# Designing a nanobody against a Uma2 family endonuclease

The target is a Uma2 family endonuclease from Thermaceae, or possibly one domain of it.

Target sequence: MAIRHRFSIEEFERLYQDVQNIELLEGEIYHMSPIGPKHNYRVMQLNHRLSQLFGERARVQVQGSIRLLDKSEPQPDFSLVKLPEEQYQSRLPQENDVILIIEVSDSTLAYDRDEKLPAYAEAGISEYWIVNLNEDVLEVYREPIGRNYRSRTLYRAGEPVEFMGERLEWW

Starting nanobody, numbered sequentially along its chain: QVQLQESGGGLVQAGGSLRLSCAASGSVSSIIVMGWYRQAPGKQRELVAVIQDDDGGYADSVKGRFTISRDNAKNTVYLQMDSLRPEDTAVYYCNALADLGGVQFYWGQGTQVTVSS

Computed backbone of the complex, before any changes:
Amino acid sequence: MAIRHRFSIEEFERLYQDVQNIELLEGEIYHMSPIGPKHNYRVMQLNHRLSQLFGERARVQVQGSIRLLDKSEPQPDFSLVKLPEEQYQSRLPQENDVILIIEVSDSTLAYDRDEKLPAYAEAGISEYWIVNLNEDVLEVYREPIGRNYRSRTLYRAGEPVEFMGERLEWW
Amino acid sequence: QVQLQESGGGLVQAGGSLRLSCAASGSVSSIIVMGWYRQAPGKQRELVAVIQDDDGGYADSVKGRFTISRDNAKNTVYLQMDSLRPEDTAVYYCNALADLGGVQFYWGQGTQVTVSS
Repeated sequence: MAIRHRFSIEEFERLYQDVQNIELLEGEIYHMSPIGPKHNYRVMQLNHRLSQLFGERARVQVQGSIRLLDKSEPQPDFSLVKLPEEQYQSRLPQENDVILIIEVSDSTLAYDRDEKLPAYAEAGISEYWIVNLNEDVLEVYREPIGRNYRSRTLYRAGEPVEFMGERLEWW
Repeated sequence: QVQLQESGGGLVQAGGSLRLSCAASGSVSSIIVMGWYRQAPGKQRELVAVIQDDDGGYADSVKGRFTISRDNAKNTVYLQMDSLRPEDTAVYYCNALADLGGVQFYWGQGTQVTVSS
């Protein structure tokens, strides 16, 4: 039985620069399936709304990489990161730069709950959202503790979520 | 499982050309990306070129001189190396990433390229 190799971020970047649809979580490479039109439409719609509400107070990074705990380099659908954004011209956002991570999930729901959630929680990402396209539900996770979150709140379509003093229509 | 076999290395004068081949066998439909890497004596293995869905990506040091391409019928990836320089001297390795219920990586044995001045 072969021992599974664990990649450092530096090794991952050196070997797989410019490879699309892969990400690193806690030393393991994961392949992300191409997204369909429904997922893509929701990402475009949320990008517009997030930028309108928060563009002066944060920067919305869409499907770009972040670096967590020197062992993960995921590509969330959204990372809201602290200003000024010019600092990210020379480095990836890190855990202390991240205000919010959002994943838009359909076939990837198990991955977003079972693999990404623990990595984000351990990195201390204060707030994590899963937009569950299968059930039209927003899952909001708050208060990271270890590899989990203390709080999980569900919002149905039509129920705005409160974030940074604004009411966001996520549906 | 995926097996990779490189060929095409050799000795060439500066300014010359070589074409490397990497034939993949086994679970080839599971391959998501293939690429060429190189390792010069005393250095870490570094990216040269990758190909994913027929789109090629290149390290800055080889842009404009090297071209990666694929023949899907033969499950073979090529690296055309033109305008070779002595600093291109290295062992060149083929690599594949395959999604076999988890992402696995595979290396070939390597082929030596030596560029004389």

All structures and outcomes described here are predicted by computer, and none has been measured experimentally.

## Step 1

How do Asp99Tyr and Val103Tyr, both in the nanobody's CDR3, compare with the starting design?

Result: They rank far worse, so the starting design remains the reference, the best design so far. There, Asp99 hydrogen-bonds to the target's His31, and Val103 rests against the target's strand at Ile29, Tyr30 and His31. The variant has no reliable predicted position. Two large rings may crowd this strand.

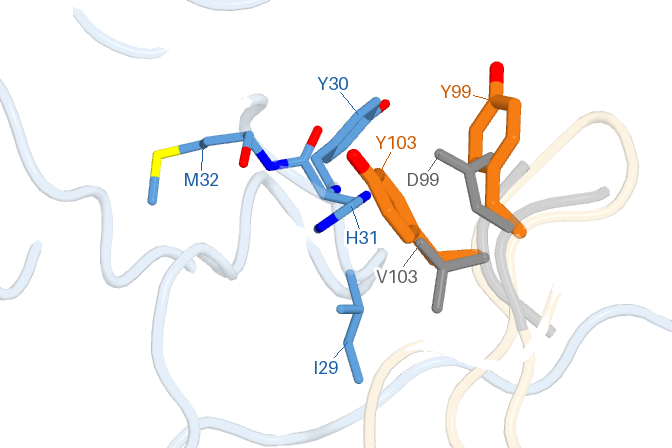
Asp99Tyr and Val103Tyr overlaid on the reference pose near target Ile29 to Met32, with old side chains gray, new ones orange and target residues blue. Here and below, any dashes link polar atoms that lie close in one sampled model; the discussion ignores those that don't recur across predictions.

## Step 2

What follows from Tyr58Phe in CDR2 and Leu97Asn in CDR3?

Result: The variant ranks far worse and cannot be placed with confidence. Tyr58 has no consistent contact with the target, whereas Leu97 lies against the target's Tyr16. Putting a polar amide in place of a hydrophobic side chain beside that ring is the likelier cause, though the changes are not tested separately.

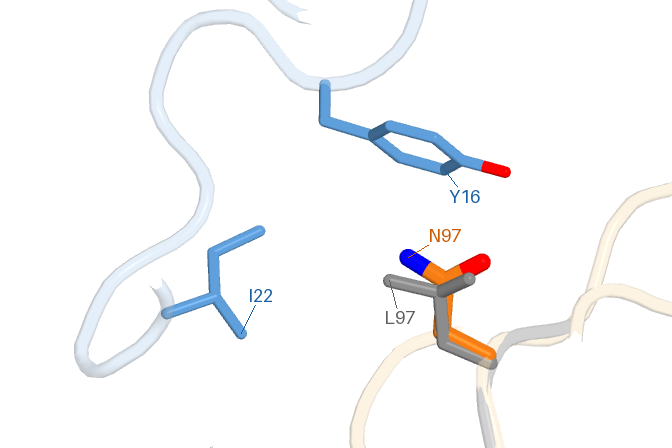
Leu97Asn overlaid on the reference pose, with target Tyr16 and Ile22.

## Step 3

How does the design fare with Val33Gly in CDR1 and Phe105Leu in CDR3?

Result: It ranks far worse. In the reference, Val33 touches the target's Val19, and Phe105 meets the target's His5 and Phe7. Glycine removes one side chain and may loosen CDR1, while leucine replaces an aromatic ring. With the new binding mode uncertain, neither can be singled out.

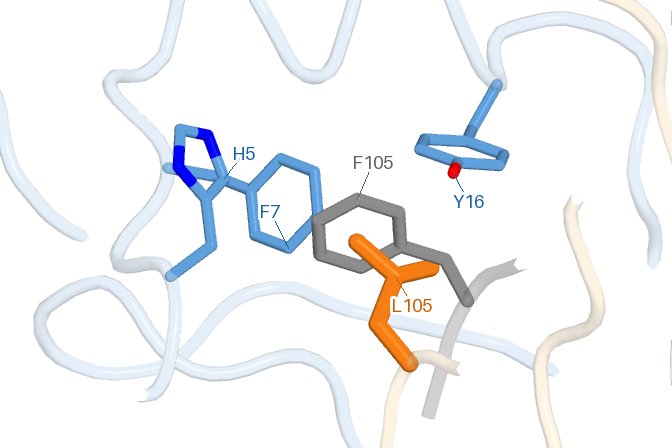
Phe105Leu with target His5, Phe7 and Tyr16.

## Step 4

What happens when CDR3 takes Asp99Thr and Phe105Met?

Result: This pair ranks worse. Threonine lacks the carboxylate Asp99 offers the target's His31, and methionine puts a flexible chain where a flat ring meets the target's His5 and Phe7. No dependable pose emerges to show which difference matters.

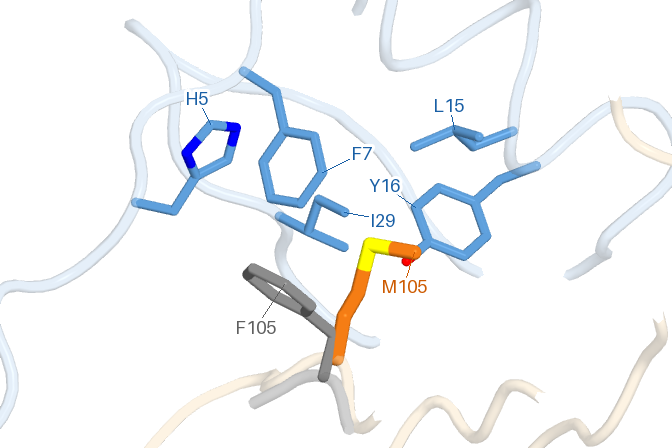
Phe105Met overlaid on the reference pose, with target His5, Phe7, Leu15, Tyr16 and Ile29.

## Step 5

Where do Gln52Lys in CDR2 and Val103Ser in CDR3 leave the design?

Result: It ranks worse, and its placement is unresolved. Gln52 lies along the target's loop at Val19 and Gln20, hydrogen-bonding to the latter's backbone. Lysine trades that neutral amide for a longer, charged chain, while serine offers the target's strand less nonpolar surface than Val103. Either could contribute.

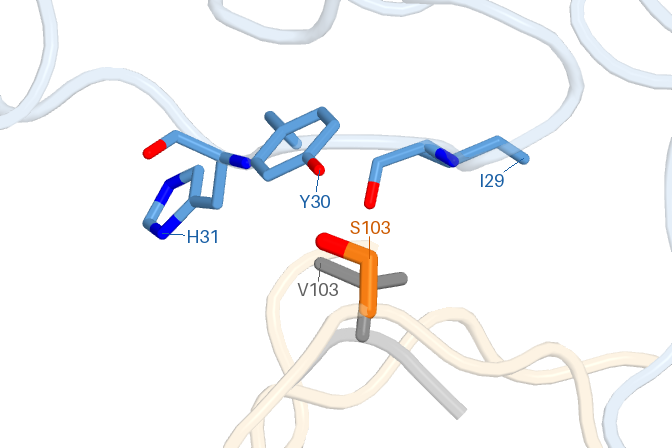
Val103Ser overlaid on the reference pose, with target Ile29, Tyr30 and His31.

## Step 6

What is the effect of Leu97Ile and Val103Leu, both in CDR3?

Result: Together they rank worse, with no trustworthy model of the complex. Both stay hydrophobic, but isoleucine moves the branch point of the side chain facing the target's Tyr16, and leucine lengthens the one facing the target's strand. Shape may therefore matter as well as hydrophobicity.

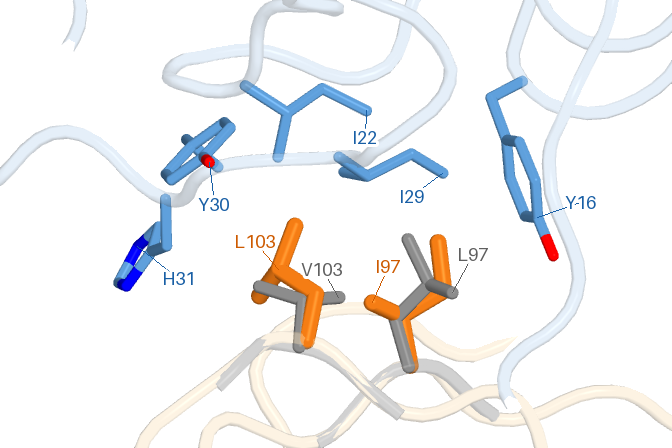
Leu97Ile and Val103Leu overlaid on the reference pose, with target Tyr16, Ile22 and Ile29 to His31.

## Step 7

How do Asn95Arg and Gly102Asp in CDR3 change the ranking?

Result: The variant ranks worse and has no clear docking position. Asn95 hydrogen-bonds to the target's Tyr16, an arrangement the much longer arginine may not reproduce. Gly102 makes no lasting target contact, but replacing it could restrict how the loop turns.

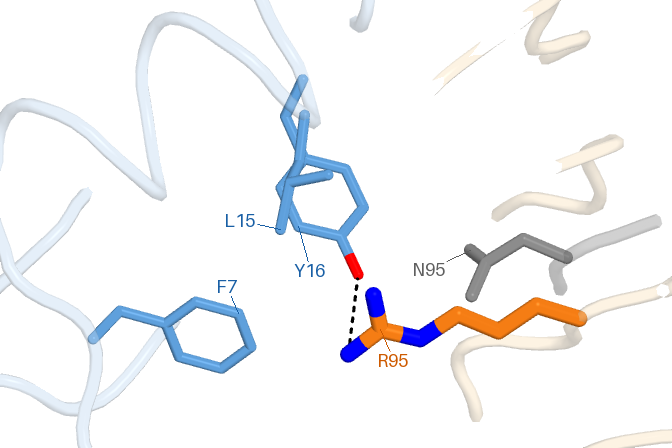
Asn95Arg with target Phe7, Leu15 and Tyr16.

## Step 8

What comes of Val33Met in CDR1 together with Gln104Glu in CDR3?

Result: The pair ranks far better and becomes the reference. Met33 keeps valine's contact with the target's Val19 and also reaches the target's Tyr16. Gln104 only grazes the target's Arg4, but Glu104, similar in size and negatively charged, forms a salt bridge with it. Both new contacts could strengthen predicted binding, and their shares cannot be separated.

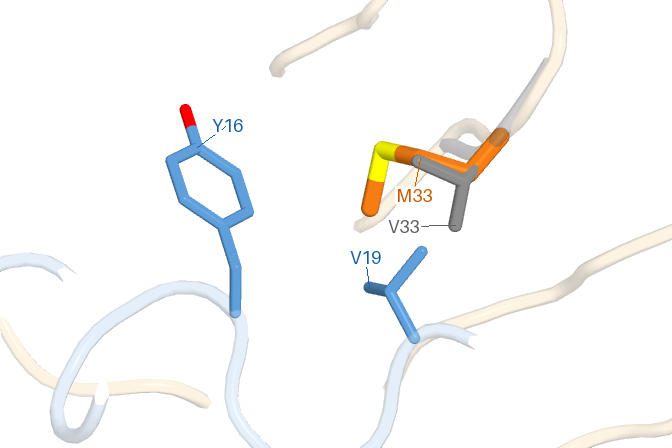
Val33Met with target Tyr16 and Val19.

## Step 9

How do Gln52Ser in CDR2 and Asn95Asp in CDR3 fare on this reference?

Result: They rank far worse, leaving the pose in doubt. Serine is probably too short for Gln52's hydrogen bond to the backbone of the target's Gln20. Aspartate keeps the shape of Asn95, but adds a charge and loses the amide's hydrogen-bond donor beside the target's Tyr16.

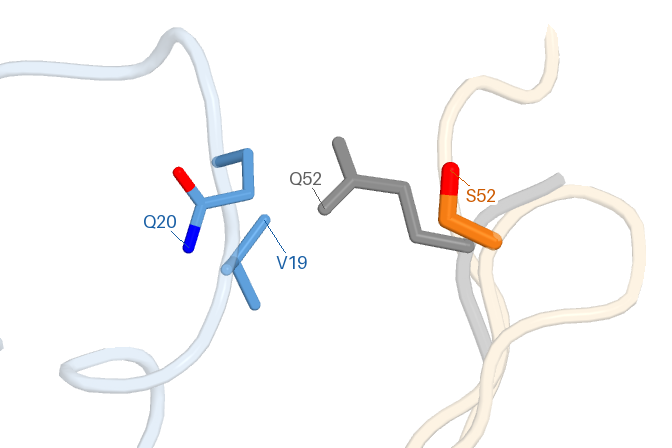
Gln52Ser overlaid on the reference pose, with target Val19 and Gln20.

## Step 10

What happens with Ile32Leu in CDR1 and Val103Gln in CDR3?

Result: This design ranks far worse and gets no convincing placement. Both Ile32 and Val103 touch the target's His31 in the reference. Leucine reshapes one contact and glutamine makes the other longer and polar, so the pair may disturb the fit around that histidine.

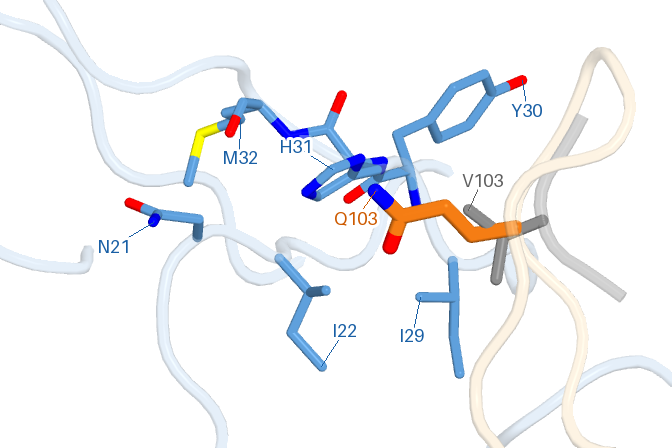
Val103Gln overlaid on the reference pose, with target Asn21, Ile22 and Ile29 to Met32.

## Step 11

How does the design respond to Met33Ala in CDR1 and Phe105Gly in CDR3?

Result: It ranks better, and this variant takes over as the reference, keeping Glu104. Ala33 still touches the target's Val19 but no longer its Tyr16. Gly105 gives up the ring's contacts with the target's His5 and Phe7, only brushing Phe7 and Tyr16. Elsewhere, Leu97 gains contact with the target's Ile22, and Asp99 loses its hydrogen bond and contact with the target's His31.

These mostly lost contacts do not readily explain the gain. Less bulk may let CDR3 settle differently against the target.

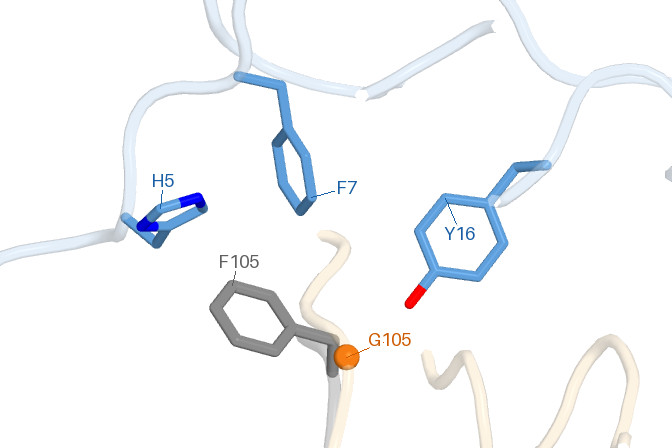
Phe105Gly with target His5, Phe7 and Tyr16.

## Step 12

What do Gln52Asn in CDR2 and Val103Ile in CDR3 do?

Result: The variant ranks far worse, and it docks differently. Position 52 leaves the target's Val19 and Gln20 to hydrogen-bond with the backbone of the target's Ala2. Val103 touches the target's Ile29 and Tyr30 and makes a backbone hydrogen bond to its Arg4; Ile103 instead touches the target's His5 and Leu15 and bonds through its backbone to Arg14. Each change is only one carbon, suggesting that at least one site needs a close fit.

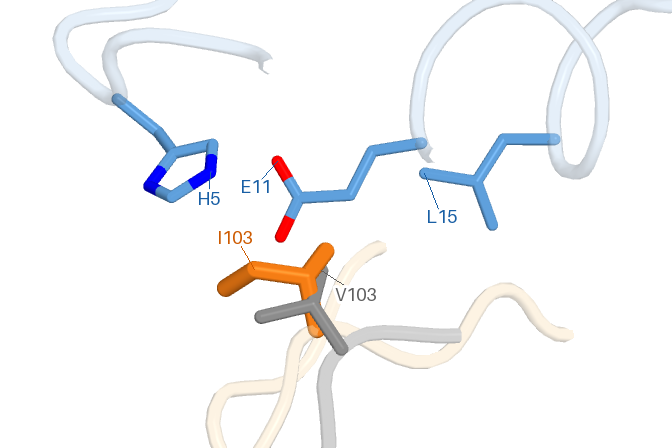
Val103Ile with target His5, Glu11 and Leu15, the reference nanobody overlaid on the new pose.

## Step 13

Where does the design rank with Ile32Pro in CDR1 and Val103Asp in CDR3?

Result: It ranks far worse, without a credible pose. Proline constrains the backbone where Ile32 meets the target's His31. Aspartate brings a charge to valine's nonpolar contact with the target's Ile29 and Tyr30. Either could upset the fit along this strand.

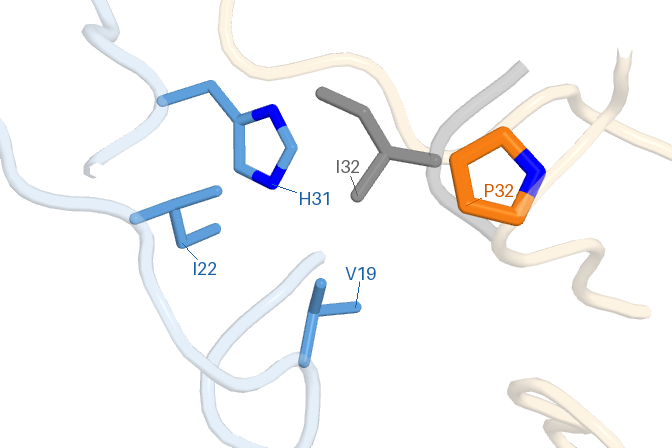
Ile32Pro overlaid on the reference pose, with target Val19, Ile22 and His31.

## Step 14

What is the outcome of Leu97Val and Gly105Ile, both in CDR3?

Result: The pair ranks worse. The shorter Val97 keeps the target's Tyr16 but loses its Ile22, while Ile105 makes fuller contact with the target's Phe7 and Tyr16. Asp99 regains its hydrogen bond to the target's His31, Val50 meets the target's Asp18, and Trp107 loses the target's Leu15. The contacts with Ile22 and Leu15 may be worth more than those gained.

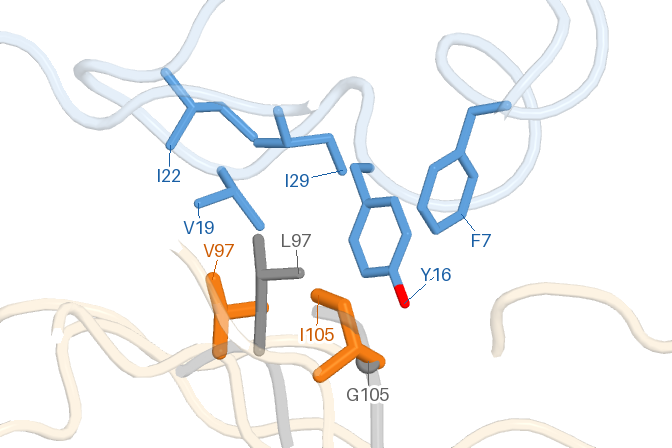
Leu97Val and Gly105Ile with target Phe7, Tyr16, Val19, Ile22 and Ile29.

## Step 15

How do Leu97Tyr and Val103Thr in CDR3 compare with the reference?

Result: They rank far worse, and where the nanobody sits becomes uncertain. Tyrosine may be too bulky for Leu97's place against the target's Tyr16 and Ile22. Threonine matches valine's shape but presents a hydroxyl to the target's Ile29 and Tyr30, where a methyl may suit better.

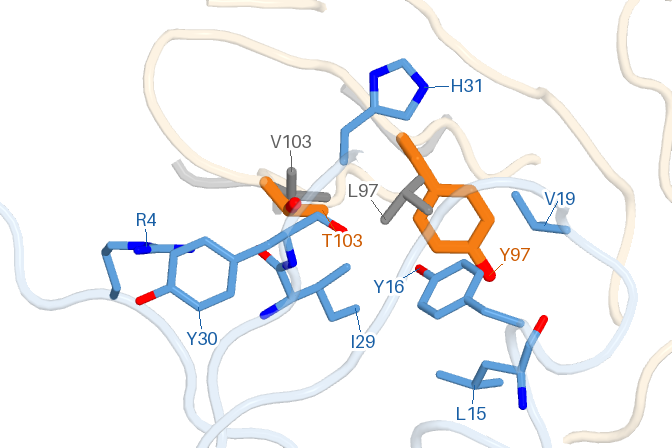
Leu97Tyr and Val103Thr overlaid on the reference pose, with target residues including Tyr16, Ile29 and Tyr30.

## Step 16

What follows when CDR1 takes Ile32Val and Ala33Ile?

Result: The design ranks far worse, with no settled pose. Valine shortens the side chain that reaches the target's His31, and isoleucine adds branched bulk beside the target's Val19. Size alone at position 33 is an unlikely explanation, since methionine fits there in an earlier reference.

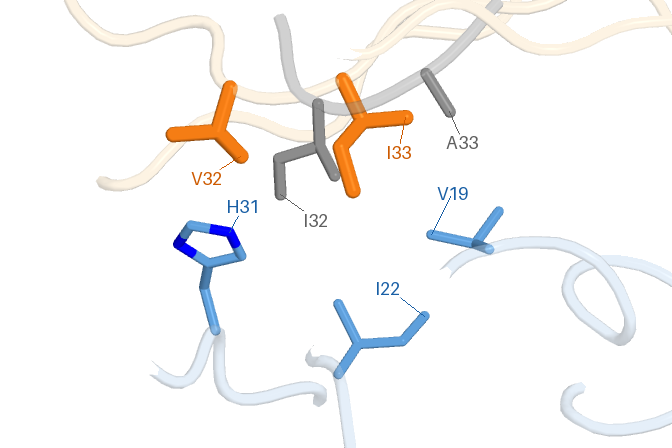
Ile32Val and Ala33Ile with target Val19, Ile22 and His31.

## Step 17

How does CDR3 fare with Leu97Ile and Val103Phe?

Result: The variant ranks far worse and adopts a different pose. Ile97 touches the target's Phe7 and Tyr16 rather than Tyr16 and Ile22. Phe103 leaves the target's Ile29 and Tyr30 for its His5, Phe7 and Glu11, and the backbone hydrogen bond moves from the target's Arg4 to Arg14. The ring may not fit valine's site.

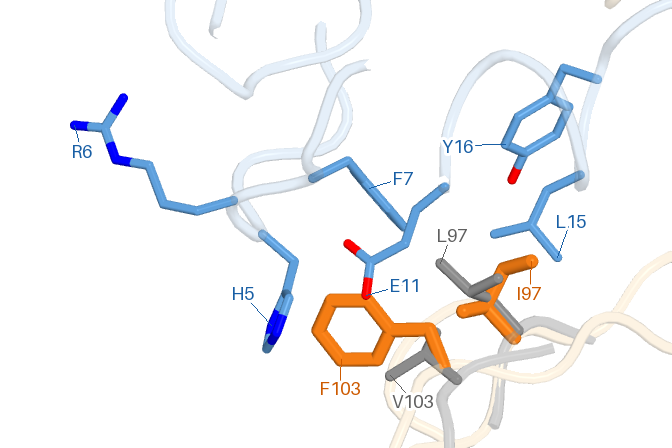
Leu97Ile and Val103Phe with target residues including His5, Phe7, Glu11 and Tyr16, the reference nanobody overlaid on the new pose.

## Step 18

What is the effect of Asn95Ile and Val103Leu in CDR3?

Result: These changes rank far worse, and the complex cannot be modelled reliably. Isoleucine's side chain cannot make Asn95's hydrogen bond to the target's Tyr16, and leucine may overfill the space by the target's Ile29 and Tyr30.

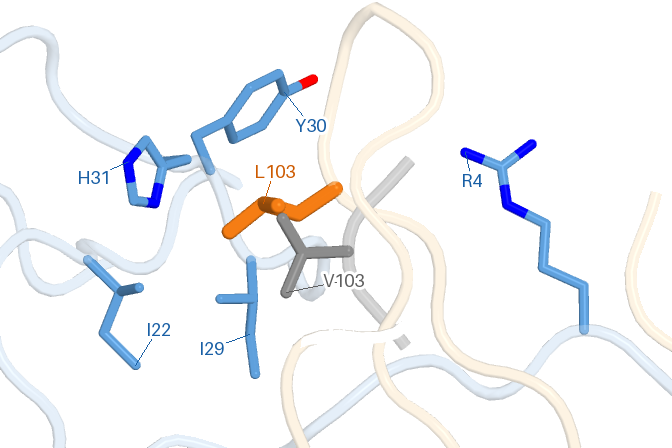
Val103Leu with target Arg4, Ile22 and Ile29 to His31.

## The final design

The best design is the reference from step 11. It differs from the start by Val33Ala, Gln104Glu and Phe105Gly, ranks far better, and has a confidently predicted interface.

Final sequence: QVQLQESGGGLVQAGGSLRLSCAASGSVSSIIAMGWYRQAPGKQRELVAVIQDDDGGYADSVKGRFTISRDNAKNTVYLQMDSLRPEDTAVYYCNALADLGGVEGYWGQGTQVTVSS

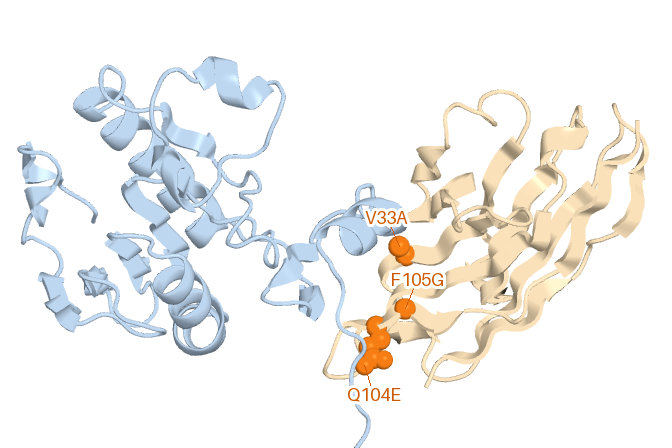
The whole final complex, with the target pale blue, the nanobody pale orange and side chains that differ from the start as orange spheres.

## What does this target want from a binder?

Every step makes two changes, so preferences at individual positions are inferences.

In CDR3, the predictions favor an acidic Glu104 opposite the target's Arg4 and a compact, nonpolar Val103 against the target's Ile29 and Tyr30. They favor a small neutral amide, Asn95, hydrogen-bonded to the target's Tyr16, and Leu97 spanning the target's Tyr16 and Ile22.

In the other loops, they favor hydrophobic Ile32 on the target's His31, and Gln52, long enough to hydrogen-bond to the backbone of the target's Gln20. Small side chains do best as a pair at positions 33 and 105, with Ala33 touching the target's Val19 and glycine at 105.

The framework holds the target's helix: Tyr37 and Trp107 contact its Leu15, Tyr37 also hydrogen-bonding to that residue's backbone, while Gln44 and the backbone of Arg45 meet its Arg14. These positions are never varied.

The predictions argue against replacing Val103, whether with larger, polar or charged residues, and against changing positions 32, 52, 95 or 97, even conservatively: every variant that does so ranks below its reference. Nor do they reward added contact for its own sake, since the best design does without the Phe105 ring and the Asp99 hydrogen bond.